Shaping a nanobody against a bacterial anti-sigma factor antagonist

An exposed isoleucine sits among acidic residues on a helix of this bacterial anti-sigma factor antagonist, with a tyrosine-bearing loop nearby. Together they form the site for a nanobody. The structures and binding outcomes that follow are all computer predictions, not measurements.

The target sequence: MEILKTEEHGVIILSPDGRLDSNSAPILEQEIGLIDSDDKGHHLLLDFSRVEYISSAGLRVVLKTVKERQTASKAFAVSNMQDHVREVFEISGFDSYVTIHHDTLKAIESFKV

The starting nanobody: QVQLVESGGGLVQAGDSLRLSCAASGRTDGLLYMGWFRQAPGKERERVASINLNLGIGDYADSVKGRFTISRDNAKRTLYLQMNTLKPEDTAVYYCAALLADFPIYWGQGTQVTVSS

This is the structural model for those sequences.
């Protein structure tokens, strides 16, 4: 799994490419952890436009990120989910806990930086 | 390798009730969640209700809270959706769905629900 990292207007954008499963979910978790440890108050956006699949392990990483960033008063959202990935969030009920945007640009604007 | 077969759809009038059933077969060990989605013509498929199979706790779309109830039998081989106080906007094909770890969602073939005014 490759993860593109960009920064726009105080928002760090991570863009994973491929499958978020039990083998690759730790890679995303580690990258988020590095951002959090070196954090200068940036908001975090996961751009899921190139995420083709997500497992329960991937869902766990996203939920952990929500909890940790909420505790630290740092904003977090996910954008651009493919329909079948969004359906995994919906069947699990995790869409109630995660801020999800259809559009990355609107996600960035919503952070009100 | 899970097969899902829905039943119980039909044509009803607004205010009526229906009960949908979903029979699951095949390798059902390792199921994490089951749920009901619906798709109206020209719209994207949306989650109606889902249940965590380990905790037995249901989750509902706002549009159906208080009207629909998701449940399963004690053997956990049949999923139900009790739909009360049906409205014309509930008209859709209803799909049973199941999520296992490290697999895509398994889908049933769908059952049509039509609510006339």

Residues are numbered sequentially along each chain, not by an antibody scheme. The isoleucine is the target's I91, and the binder surrounds it with Y33 from CDR1, S50 from CDR2, L99 from CDR3 and F37 from the framework. The binder's R45 forms a salt bridge with target E87, while CDR3 reaches the target loop at Y53 and S55. Each variant is compared with the working design, the best so far.

What does D102Y do in CDR3? Predicted affinity falls. The aspartate hydrogen-bonds to target S55, and its backbone to target Y53, whereas the tyrosine holds no steady contact. The bulky ring probably suits this polar spot poorly, and new bonds from binder R47 to target D95 and binder D59 to target S96 do not compensate.

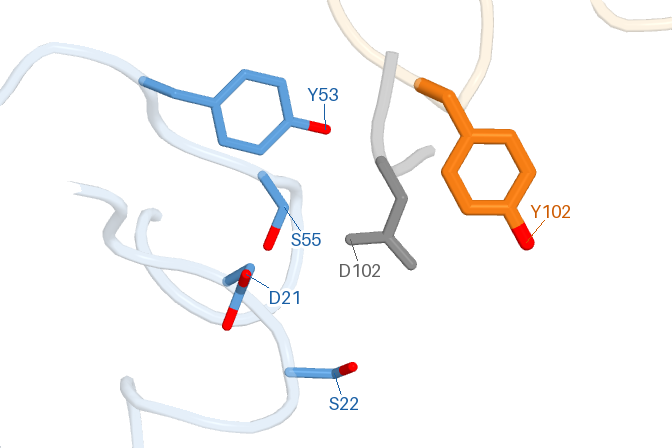
D102Y near target Y53 and S55, with the old side chain gray, the new one orange and target residues blue. Here and below, any dashes link polar atoms that lie close in one sampled model; the text follows the consensus of the predictions, so the two can differ.

Does removing a hydroxyl from CDR1, with Y33F, matter? The variant is a poorer predicted binder. Both rings rest against target I91 and S92, so the contacts do not explain the difference.

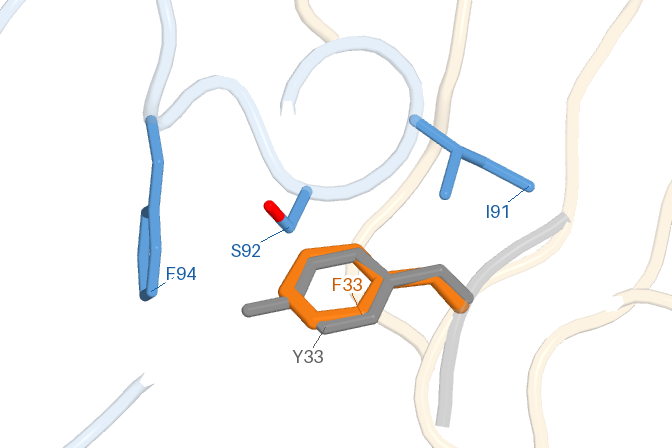
Y33F beside target I91, S92 and F94.

What about a smaller, polar ring, Y33H? Predicted affinity is essentially unchanged, and the tyrosine stays. Histidine keeps the packing on target I91 and S92, and binder R47 gains a salt bridge to target D95. Since histidine is tolerated and phenylalanine is not, this position may prefer a ring with a polar group.

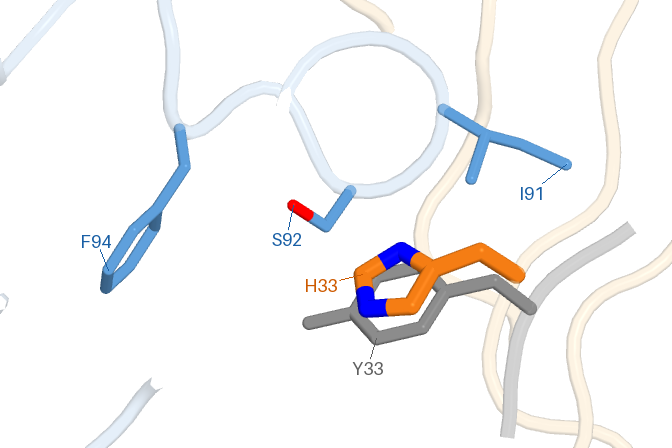
Y33H beside target I91, S92 and F94.

What happens when D102R reverses a charge in CDR3? Predicted affinity falls sharply. The aspartate's hydrogen bonds to target Y53 and S55 give way to a complex that cannot be modelled reliably. Arginine is long and cannot accept a side-chain hydrogen bond as aspartate does, which may contribute.

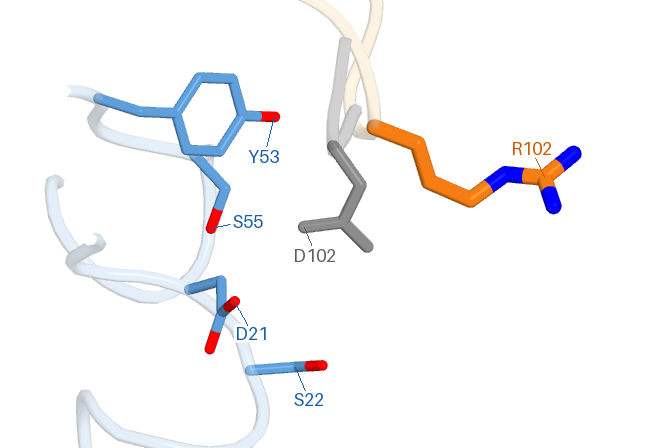
D102R with target D21, S22, Y53 and S55.

How does lysine fare there, in D102K? Predicted affinity is lower, and the binder's placement is again uncertain. With tyrosine, arginine and lysine all behind aspartate, a short hydrogen-bond acceptor seems to suit the neighborhood of target S55.

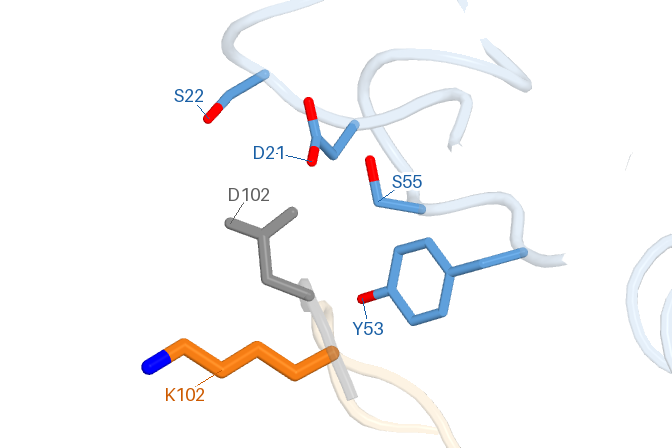
D102K with target D21, S22, Y53 and S55.

What comes of S50G/D59I, both in CDR2? The modelled interface deteriorates badly, leaving no dependable arrangement to inspect. Binder S50 touches target I91 and hydrogen-bonds to its backbone, while binder D59 only grazes target G93 and S96. Losing the serine hydroxyl is a plausible cause, but the substitutions cannot be separated.

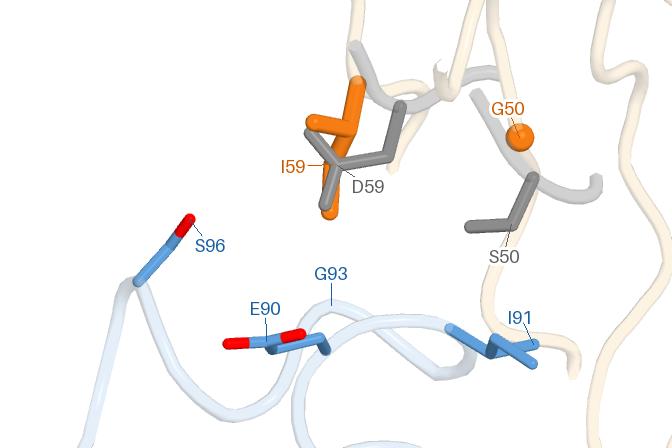
S50G/D59I near target E90, I91, G93 and S96.

And M34L/S50T, spanning CDR1 and CDR2? This is a much poorer predicted binder, with no trustworthy binding orientation. Binder M34 only brushes target I91. Threonine retains the hydroxyl of S50 but adds a methyl, which might crowd the approach to the I91 backbone, though the leucine could also contribute.

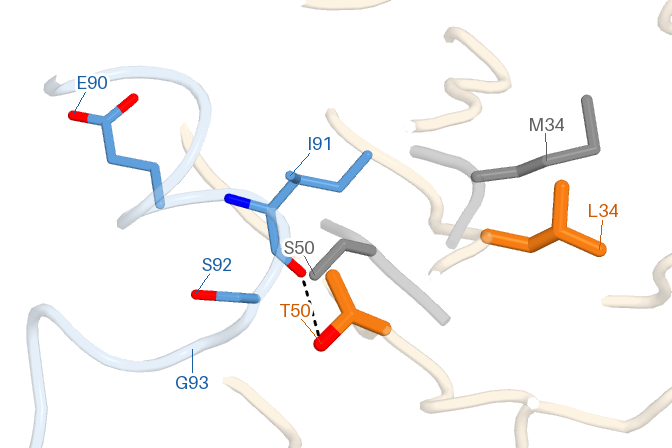
M34L/S50T near target E90, I91, S92 and G93.

What follows when P104I replaces the CDR3 proline? Predicted affinity rises, and this variant becomes the working design. Proline lies against target Y53, yet isoleucine makes only glancing contact with it. The gain appears next door, where binder F103 trades its backbone hydrogen bond to Y53 for packing on target Y53, S55 and S56, although binder D102 loses its bond to S55. Releasing proline's backbone constraint probably lets the phenyl ring settle onto the target.

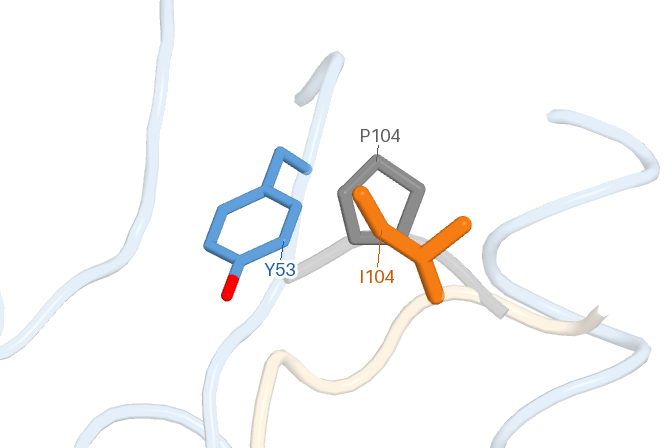
P104I beside target Y53.

How do the larger side chains of Y33R/I105W fare? Predicted affinity decreases steeply, and the model finds no convincing fit. Binder Y33 had covered target I91 and S92, and I105 in CDR3 had covered target E87 and V88. A charge beside I91 or a bulky indole against the helix could each be disruptive.

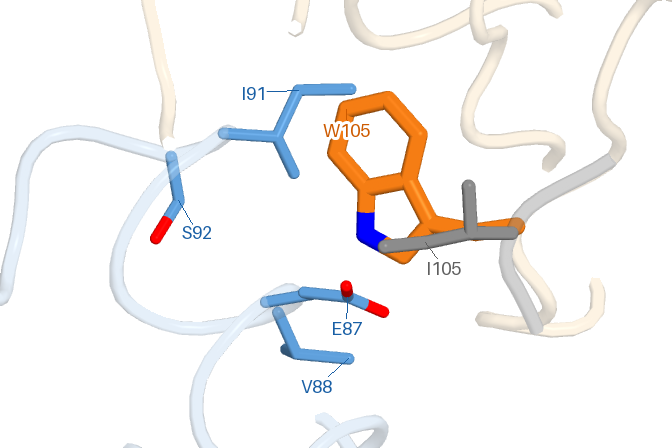
I105W, from the variant laid onto the working design's pose, with target E87, V88, I91 and S92.

Does G30I in CDR1 make a difference? Predicted affinity is lower. Neither residue touches the target steadily, so the contacts offer no explanation. Glycine may allow a loop shape that branched isoleucine resists.

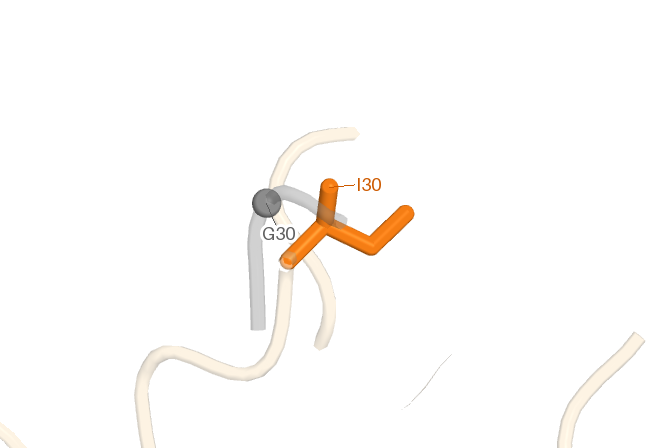
G30I, with no target residue close enough to be drawn.

What about swapping isomers with L31I/I105L? The modelled interface improves, and both substitutions join the working design. Position 31 in CDR1 has no lasting target contact before or after. Leucine at 105 keeps target E87 and V88 and also reaches I91, while binder L99 gains target V88 and binder R47 forms a salt bridge with target D95. Fuller coverage of the hydrophobic helix face is a likely reason, though neither substitution is tested alone.

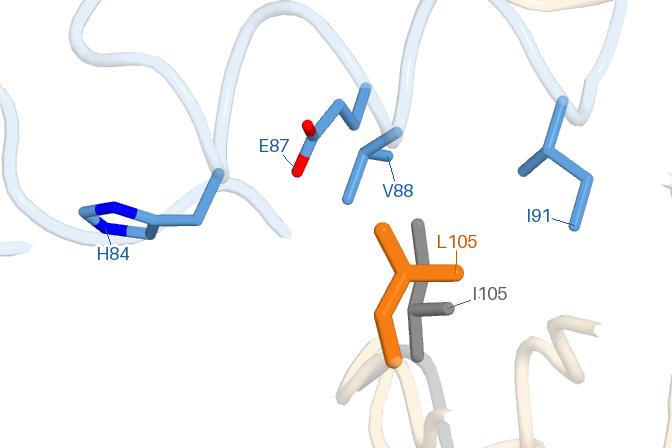
I105L with target H84, E87, V88 and I91.

What do two tyrosines, S50Y/F103Y, bring? Predicted affinity decreases. Binder Y50 spreads over target I91, S92 and G93 but lacks the serine's backbone hydrogen bond. Binder F103 by now nestles among target Y53, I54, S55, S56, L59 and V88, and tyrosine there loses I54. The missing bond or a hydroxyl in a largely nonpolar pocket could be responsible.

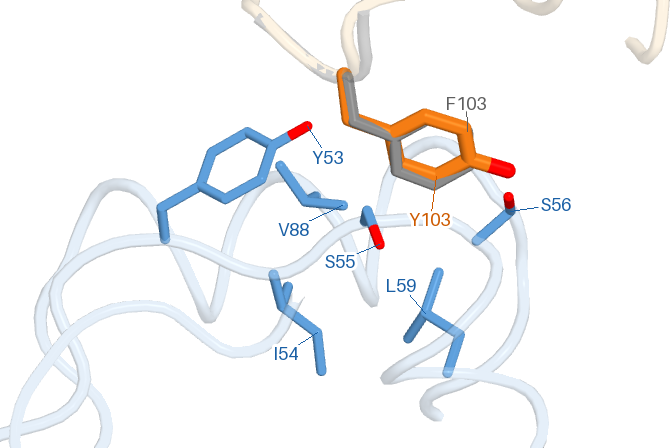
F103Y among target Y53, I54, S55, S56, L59 and V88.

How much does moving a branch point matter, in CDR3's L99I? Predicted affinity is far lower. Leucine lies on target V88 and I91, but with isoleucine the complex has no reliable structure. Branching nearer the backbone may fit this spot less comfortably despite equal hydrophobicity.

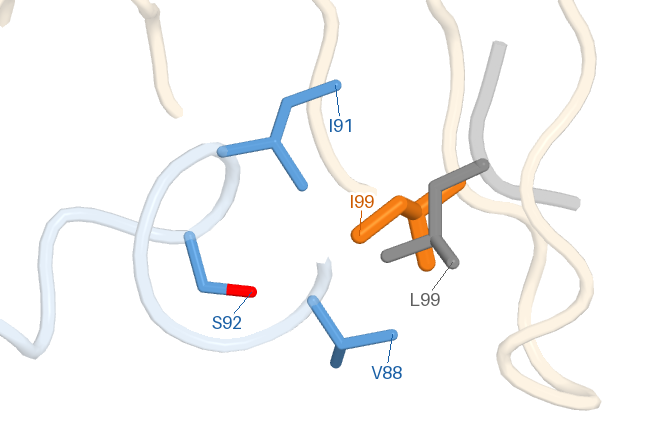
L99I near target V88, I91 and S92.

What does M34L do alone? Predicted affinity stays about level, so methionine is retained. Either residue just skims target I91, and a new backbone hydrogen bond between binder R47 and target E90 brings no clear benefit. This points toward S50T as the trouble in the earlier pair, although the working design has since changed.

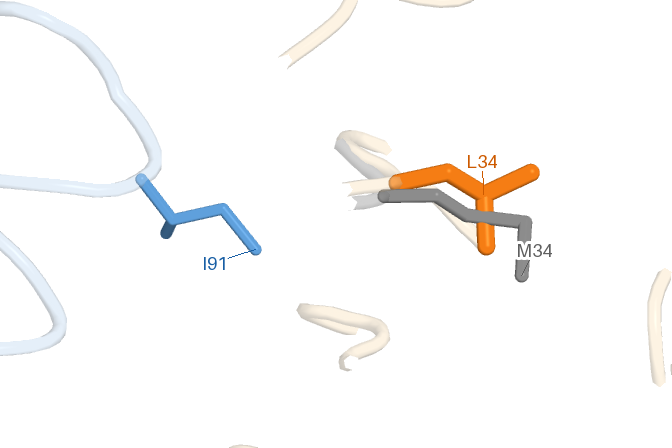
M34L beside target I91.

What happens with L99I/F103W together? The result is a poorer predicted binder. Here I99 does keep target V88 and I91, so isoleucine can reach them, while W103 loses target I54 and holds the rest of the pocket. L99I alone could account for the decline, leaving tryptophan's own effect unclear.

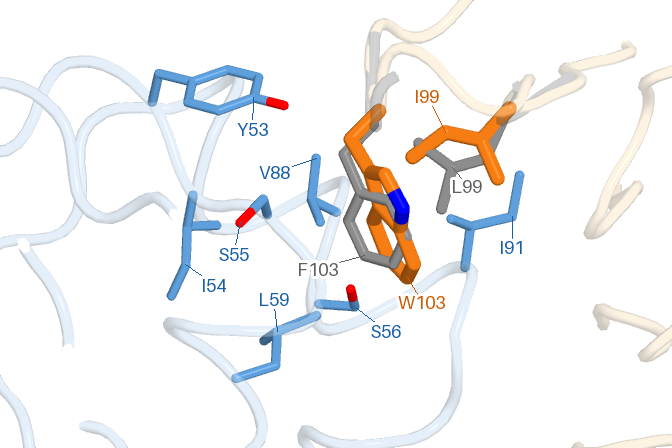
L99I/F103W with target Y53, I54, S55, S56, L59, V88 and I91.

And D102R/F103L, side by side in CDR3? Predicted affinity falls. Arginine preserves the backbone hydrogen bond to target Y53, but leucine loses the ring's packing on that tyrosine. The salt bridge from binder R47 to target D95 also goes, as does binder L105's contact with target V88. Both substitutions are plausible contributors.

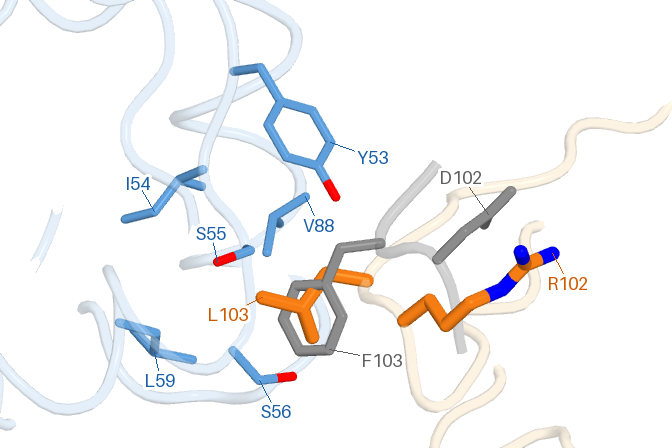
D102R/F103L with target Y53, I54, S55, S56, L59 and V88.

The best design overall carries L31I/P104I/I105L. Its predicted affinity is much higher than the starting nanobody's, and its modelled interface is moderately confident.

The final sequence: QVQLVESGGGLVQAGDSLRLSCAASGRTDGILYMGWFRQAPGKERERVASINLNLGIGDYADSVKGRFTISRDNAKRTLYLQMNTLKPEDTAVYYCAALLADFILYWGQGTQVTVSS

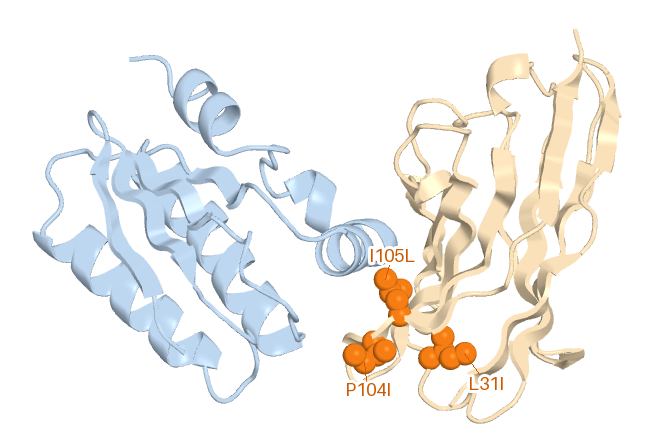
The final complex, with the target pale blue, the binder pale orange and side chains that differ from the start as orange spheres.

What, then, does this target want? The predictions favor close hydrophobic coverage of its V88 and I91, supplied by binder L99 and L105 with F37 alongside. They favor a polar ring, tyrosine or histidine, at binder position 33, and serine at 50 to bond with the I91 backbone. Phenylalanine at binder 103 suits the pocket between target Y53, L59 and V88, with isoleucine preferred to proline at 104 and aspartate kept at 102. Binder R45 and R47 pair with target E87 and D95, and W107 rests on E87, though none of these framework residues is varied.

The predictions disfavor isoleucine at binder positions 30 and 99, phenylalanine at 33, and tyrosine or a positive charge at 102. Every variant that replaces binder S50 or F103, or puts arginine at 33 and tryptophan at 105, also has lower predicted affinity, but those warnings rest on paired substitutions.